# Fitting a minibinder to a Clostridium transcriptional regulator

A phenylalanine near the start of a helix is the landmark of this site on a y4mF family transcriptional regulator from Clostridium. The starting design, a 93-residue minibinder, surrounded it with nonpolar side chains. Every complex described here was modeled, and every binding outcome is a prediction rather than a measurement.

Target sequence: MHDYVKNLAKVVRAAREEAHLSQAALAEQIGCDERTILNIENDRGNPKFEVLCQIIAYLHIPGRPYFPP

Starting binder: SLSRLKALFEKAAKETGDEDFKEFANEIKGDVNMSDYTVSEVAQPEVDDDGRLVVIPLDPEEVSEEVRQLQAVLAGILLANEHGVPVPLEDLQ

Co-folded model of the target and the binder:
């Protein structure tokens, strides 16, 4: 099991719940299939890059690219 | 579209003073269809102890020019969130 899949699931679920959105509501807002959100949150996600960018932007998910010191 | 995101990052560089936005904008050379790629083809998301997303790009020397542009897009969106700069969904289509 890939660690990043679990990490993504945790981040997306937390941000969605903070926004008080159901999985269906989030999918509707960004324009994707609800199963896409379900798969991400159930550790099965390797979404299209477009969808991840939309989720990060819509939910204002905090983060950064890796920049070694 | 990537051209809209490039313009957004250039504006953000001026408004925030964070020159990393300009660096990311300079990586964008043309329009790449973001829906043609999966996340794993571009980067590996990680999470730090504070629950923040830390994205590890795939080795830029081992990926195509198109993928490098997408790495810059992801970095720019994350930086925009850090600065509170909005990224409209229409710019991501």
């Amino acid at each position: 099991m890939h660690d990043y899949v679990k990490n993504l699931a945790k981040v997306v679920r937390a941000a969605r719940e903070e926004a008080h959105l159901s999985q269906a509501a989030l999918a509707e807002q960004i324009g994707c299939d609800e199963r896409t959100i379900l798969n991400i949150e159930n550790d099965r996600g390797n979404p299209k890059f477009e969808v991840l960018c939309q989720i990060i932007a819509y939910l204002h998910i905090p983060g950064r690219p890796y920049f070694p010191p | 579209s990537l051209s809209r995101l490039k313009a957004l990052f250039e504006k953000a560089a001026k408004e925030t003073g964070d020159e990393d936005f300009k660096e990311f904008a300079n990586e964008i050379k043309g329009d790449v269809n973001m829906s043609d790629y999966t996340v794993s083809e571009v980067a590996q998301p990680e999470v730090d102890d504070d629950g923040r997303l830390v994205v590890i790009p795939l080795d830029p020397e081992e990926v195509s020019e198109e993928v490098r542009q997408l790495q810059a897009v992801l970095a720019g969106i994350l930086l925009a969130n850090e600065h509170g700069v909005p990224v409209p969904l229409e710019d991501l289509q």

That landmark was target Phe49, touched by binder Met34, Val42, Leu70 and Leu74. Nearby, a binder strand paired with target Arg64 and Tyr66. Each variant carried one binder substitution and was compared with the baseline, the best design up to that point.

## 1. Leu78Phe

The predicted interaction between the target and the Leu78Phe variant was unaffected. From the binder's third helix, leucine rested against target Ile56, Gly63, Arg64 and Pro65. Phenylalanine kept these neighbors and also reached Pro62, so the ring apparently fitted without offering an advantage. Leucine stayed.

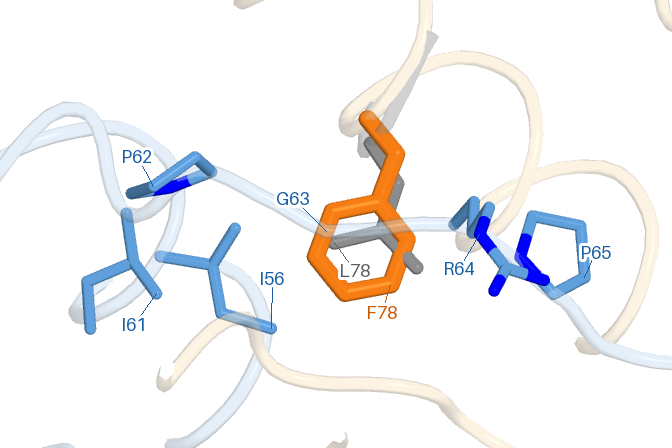
Leu78Phe beside target Ile56 and Pro62 to Pro65, with the old side chain gray, the new one orange and target residues blue. Throughout, dashed lines are the polar contacts of just the one model drawn; some don't hold up in repeat predictions, and the text doesn't count them.

## 2. Ile77Gln

Once Ile77Gln was introduced, the modeled binder became neither tighter nor weaker. Isoleucine, also in the third helix, touched target Cys53 and Ala57. Glutamine gave up Ala57 but hydrogen-bonded to the Cys53 backbone, perhaps an even trade of nonpolar contact for polar. The baseline stood.

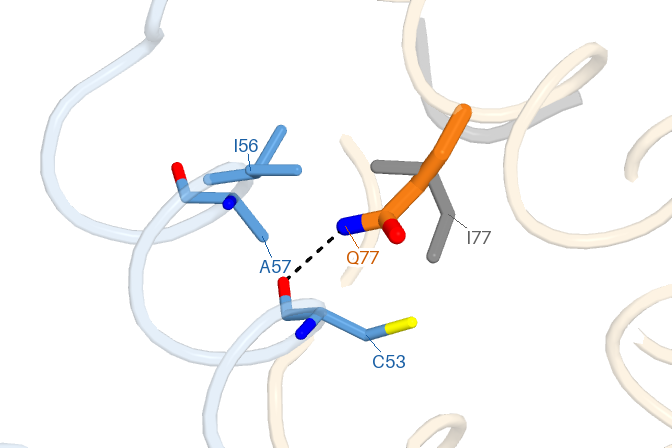
Ile77Gln near target Cys53, Ile56 and Ala57.

## 3. Phe24Met

The computed effect of Phe24Met on binding was neutral. In the binder's second helix, phenylalanine met target Phe67, while flexible methionine reached Pro65 as well. Binder Val55 lost its backbone hydrogen bonds to target Arg64 and Tyr66, which may have offset any gain. Phenylalanine was retained.

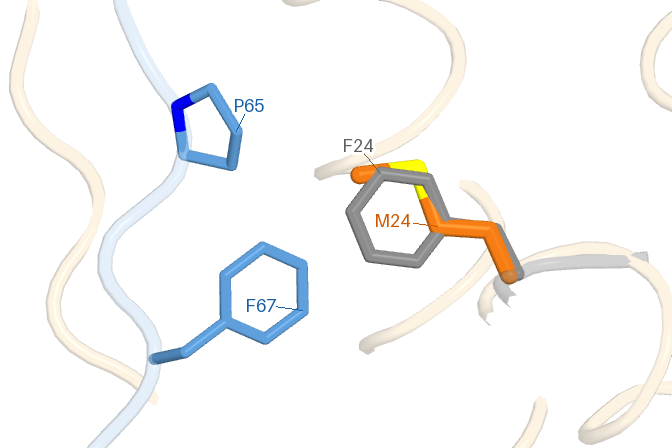
Phe24Met with target Pro65 and Phe67.

## 4. Asn81Gln

The complex bearing Asn81Gln was predicted to be no different in strength from the baseline. Asparagine, in the binder's third helix, hydrogen-bonded to the backbone of target Ile56 and Ile61 and leaned on His60. The longer glutamine preserved the Ile61 bond and His60 contact but simply rested against Ile56. Either amide seemed adequate, and asparagine stayed.

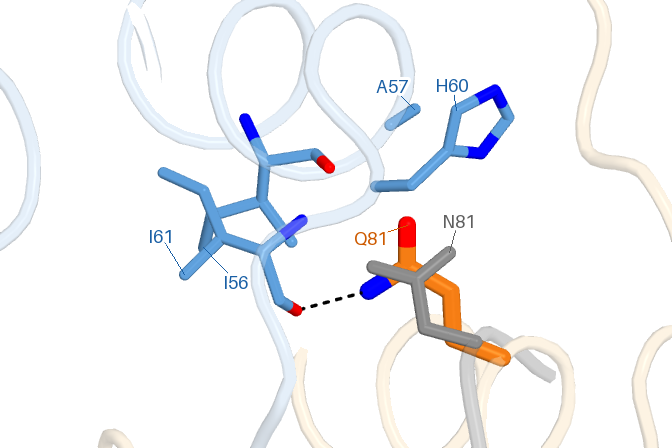
Asn81Gln among target Ile56, His60 and Ile61.

## 5. Leu92Met

With Leu92Met, predicted affinity improved. Both side chains lay against target Cys53 and Gln54 from the binder's C-terminal loop. Unbranched methionine may have settled more comfortably on that helix surface, though the contacts offered no clear explanation.

Elsewhere, binder Phe24, Glu27 and Met34 gained contacts with target Pro65, Phe67 and Cys53, respectively, while binder Val55 lost its backbone hydrogen bonds. This variant became the baseline.

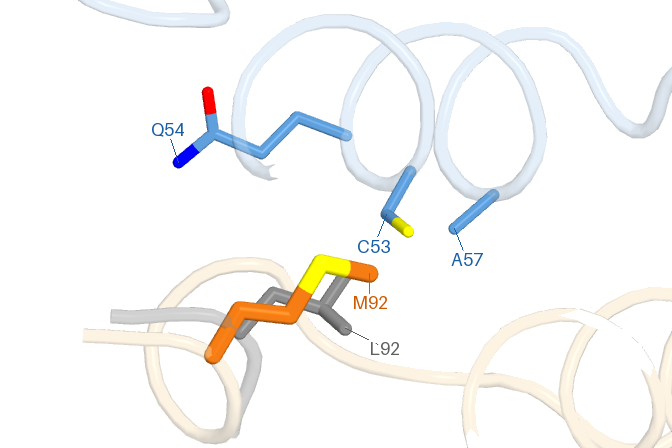
Leu92Met against target Cys53 and Gln54.

## 6. Glu82Gln

For the binder carrying Glu82Gln, modeled association was on par with the baseline. Glutamate, in the third helix, only grazed target Gly63, and glutamine only grazed Pro65. Removing a charge so peripheral to the interface probably mattered little, and the substitution was dropped.

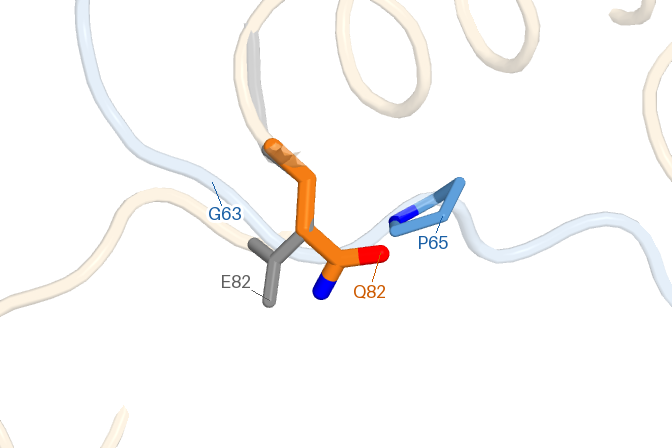
Glu82Gln near target Gly63 and Pro65.

## 7. Val54Glu

Val54Glu left the predicted interaction unaffected. Valine, on the binder's second strand, lay against target Arg64. A glutamate might have paired with that positive charge, but it made only glancing contact and formed no salt bridge. Valine remained.

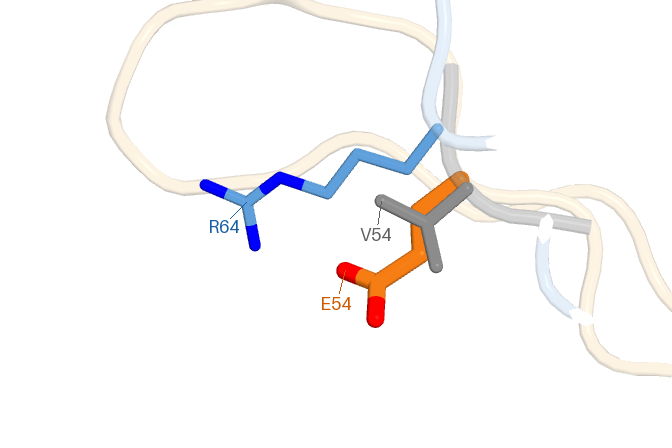
Val54Glu beside target Arg64.

## 8. Gln71Ile

With Gln71Ile in place, the binder was predicted to hold neither more nor less tightly. Both residues touched target Phe67 from the binder's third helix. Isoleucine is a natural partner for an aromatic ring, but it found no additional contact, and glutamine was kept.

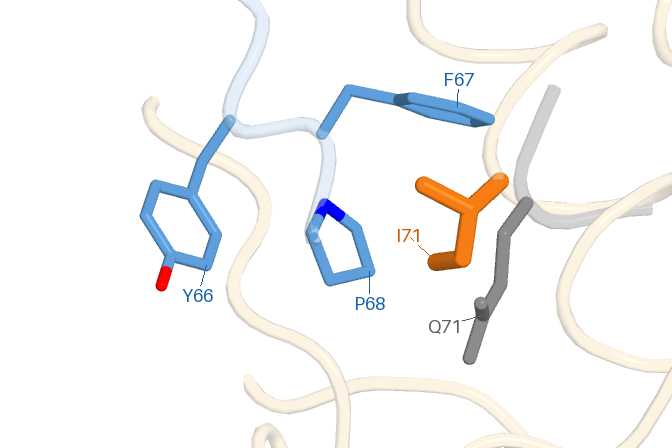
Gln71Ile near target Tyr66, Phe67 and Pro68.

## 9. Leu78Tyr

The predicted effect of Leu78Tyr on binding was negative. In this baseline, leucine touched target Gly63, Arg64 and Pro65. Tyrosine kept Gly63 but exchanged the others for Ile56 and Pro62. Hydrogen bonds also disappeared from binder Thr38, Glu46 and Leu53 to target Asn46, Asn7 and Pro62, respectively.

Since phenylalanine had been tolerated, albeit in the earlier baseline, the hydroxyl's extra length or polarity was a likelier culprit than the ring. The variant was discarded.

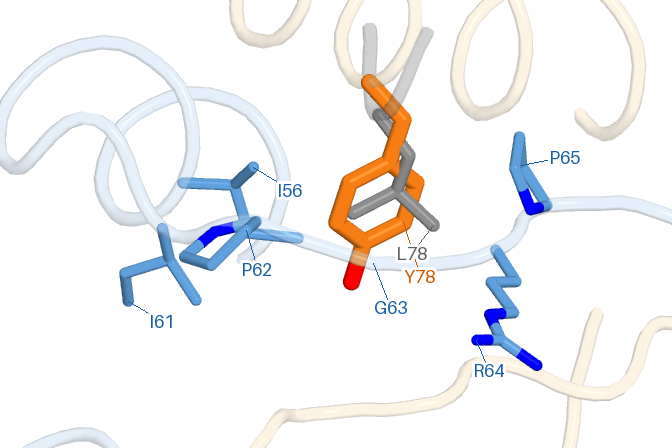
Leu78Tyr beside target Ile56 and Pro62 to Pro65.

## 10. Leu78Met

The modeled complex bearing Leu78Met was about as tight as the baseline. Methionine maintained leucine's contacts with target Gly63 and Pro65 but let go of Arg64. Taken together, the substitutions here suggested a spot that accepted several nonpolar shapes. Leucine again stayed.

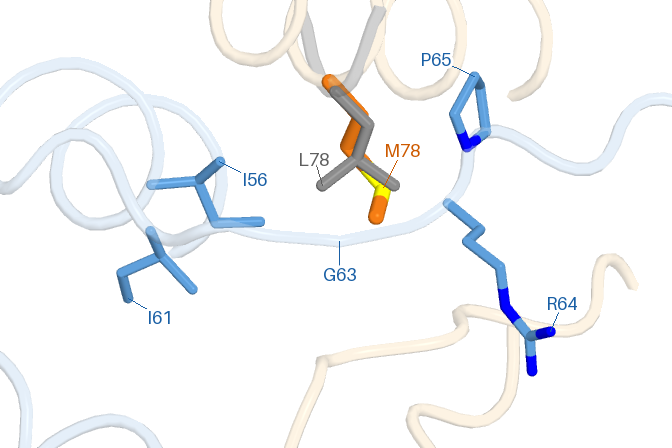
Leu78Met with target Gly63, Arg64 and Pro65.

## 11. Ser35Gln

Predicted affinity for Ser35Gln was unaltered. Serine and glutamine each touched target Glu50 from a binder loop, so the longer polar side chain found no new partner. Neighboring binder Met34 lost its backbone hydrogen bond to Glu50 without evident cost. Serine was retained.

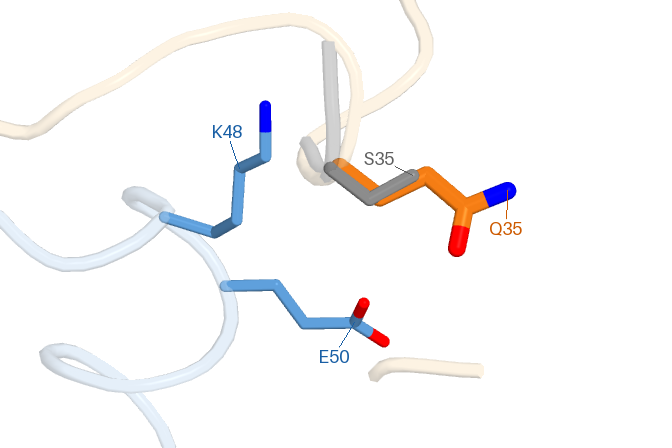
Ser35Gln near target Lys48 and Glu50.

## 12. Leu74Trp

For the Leu74Trp binder, association was predicted to be less favorable than for the baseline. Leucine met target Phe49 from the third helix. Tryptophan extended to Leu52 and Ile56 as well, while binder Glu46 lost its hydrogen bond to target Asn7.

The bulky indole may have crowded this hydrophobic patch and shifted the fit, a reminder that more contact need not mean better packing. The baseline kept its leucine.

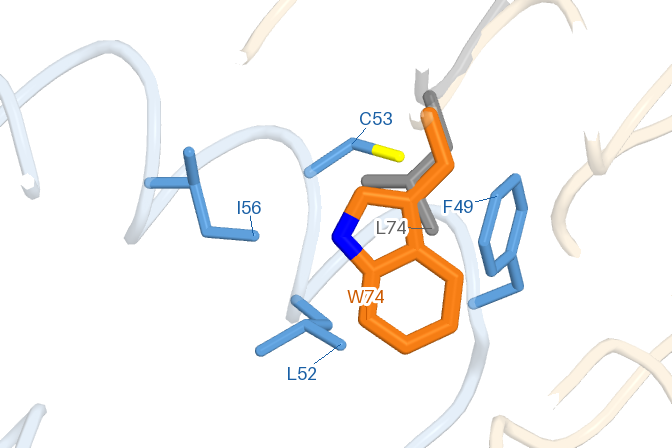
Leu74Trp among target Phe49, Leu52 and Ile56.

## 13. Pro60Tyr

The computed interaction neither benefited nor suffered from Pro60Tyr. Proline, in a binder loop, just brushed target Pro68 and Pro69, whereas tyrosine made fuller contact with Pro69. Aromatic rings often sit well on proline, but the target's last residue may have been too exposed to contribute much. The substitution was not kept.

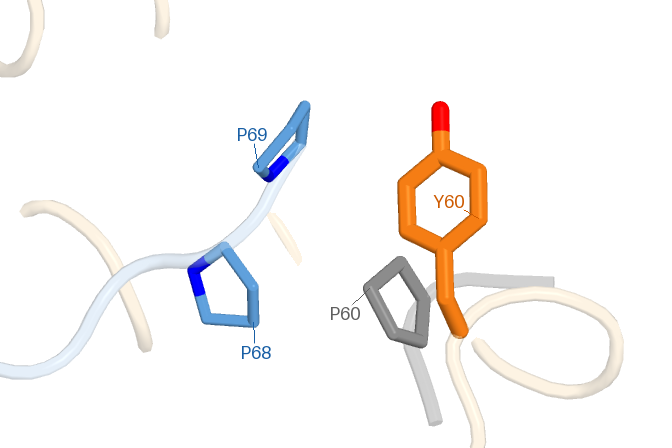
Pro60Tyr beside target Pro68 and Pro69.

## 14. Pro57Phe

Once Pro57Phe was introduced, the design became a tighter binder in the model. On the binder's second strand, proline had touched target Tyr66 and Pro68. Phenylalanine instead nestled against Pro65 and Phe67 and formed a backbone hydrogen bond with Tyr66. Binder Val55 also regained its backbone bond to target Arg64, although binder Phe24 and Glu27 lost contact with this stretch.

Proline lacks the backbone NH that strands use for pairing, so replacing it plausibly extended the pairing while adding an aromatic face. This substitution alone could not separate those effects. It joined Leu92Met in the baseline.

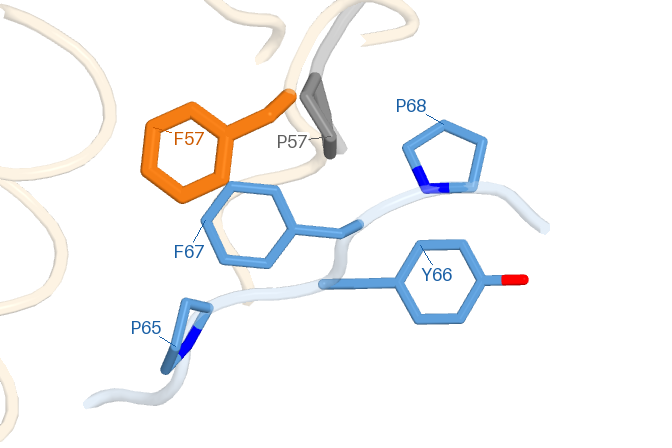
Pro57Phe along target Pro65, Tyr66, Phe67 and Pro68.

## 15. Ala75Ile

Ala75Ile had a neutral effect on predicted binding. Alanine, in the third helix, already touched target Pro65 and Phe67, and isoleucine did the same. Binder Leu78 lost its contact with Pro65, so the added bulk may merely have redistributed the packing. Alanine stayed.

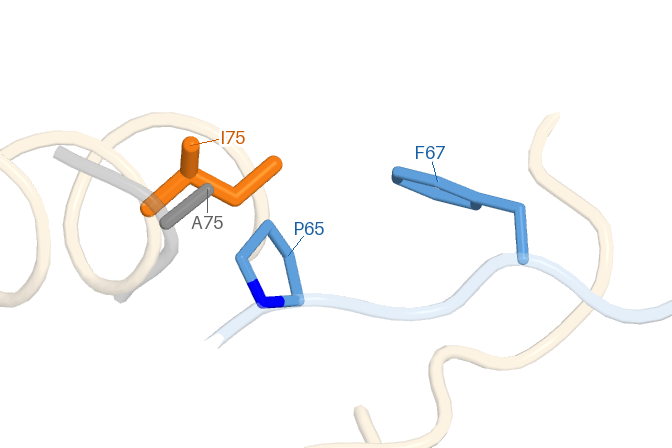
Ala75Ile against target Pro65 and Phe67.

## 16. Met34Tyr

The complex bearing Met34Tyr was expected to be no tighter or looser than the baseline. From its binder loop, methionine spanned target Phe49, Glu50 and Cys53. Tyrosine kept Phe49 and Glu50 but missed Cys53, and an aromatic partner for Phe49 brought no apparent benefit here. Methionine was retained.

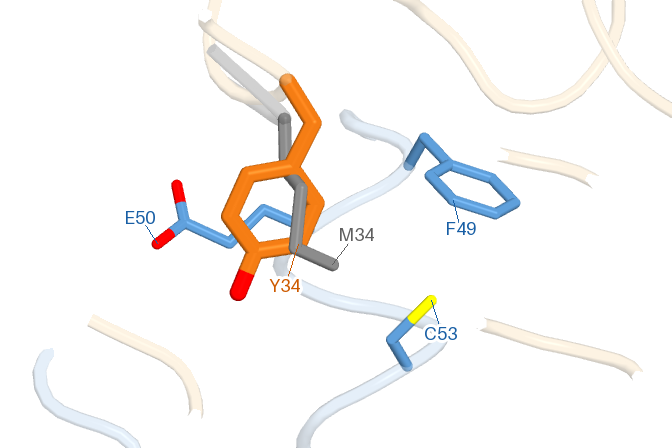
Met34Tyr with target Phe49, Glu50 and Cys53.

## 17. Met34Pro

Modeled affinity for Met34Pro was unaltered. Proline surrendered methionine's contacts with target Phe49 and Cys53, but still touched Glu50 and gained a backbone hydrogen bond to it. Binder Val39 also came to touch Phe49, perhaps compensating. The position seemed permissive, and the baseline stood.

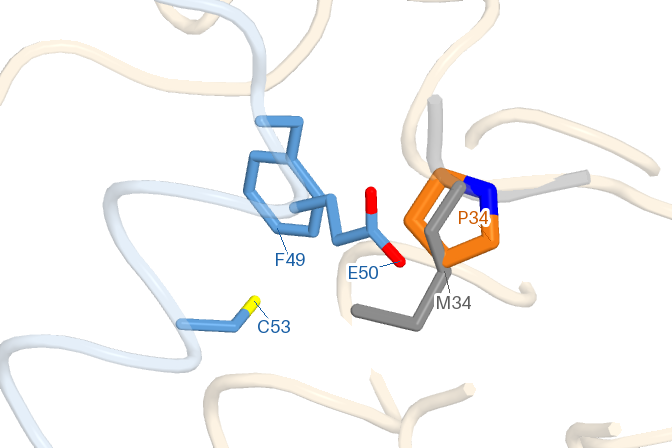
Met34Pro near target Phe49, Glu50 and Cys53.

## The resulting design

The best design combined Leu92Met and Pro57Phe. Its predicted binding was far better than that of the starting binder, and its interface was modeled with confidence.

Final binder: SLSRLKALFEKAAKETGDEDFKEFANEIKGDVNMSDYTVSEVAQPEVDDDGRLVVIFLDPEEVSEEVRQLQAVLAGILLANEHGVPVPLEDMQ

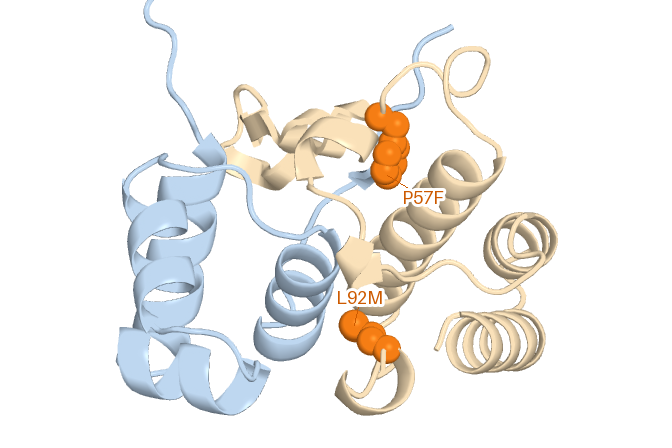
The final complex, with the target pale blue, the binder pale orange and the side chains at Phe57 and Met92 as orange spheres.

## What this target wants

The predictions favored a binder strand paired with target Arg64 and Tyr66 through the backbones of binder Leu53, Val55 and Phe57. At binder position 57, phenylalanine was preferred to proline, offering both a backbone NH and a ring for target Pro65 and Phe67. At binder position 92, methionine was preferred to leucine against target Cys53 and Gln54.

Around target Phe49, the modeled interface relied on medium-sized nonpolar side chains, including binder Val42, Leu70 and Leu74. Binder position 78 accepted leucine, methionine or phenylalanine, and position 81 accepted either amide for bonding to the target backbone. Binder residues 37 to 40 hydrogen-bonded to target Asn46, Pro47 and Phe49, and binder Asp48 formed a salt bridge with target Arg64, though none of these binder positions was varied.

The predictions argued against tryptophan at binder position 74 and tyrosine at 78, and gave little reason to enlarge side chains at 35, 60 or 75.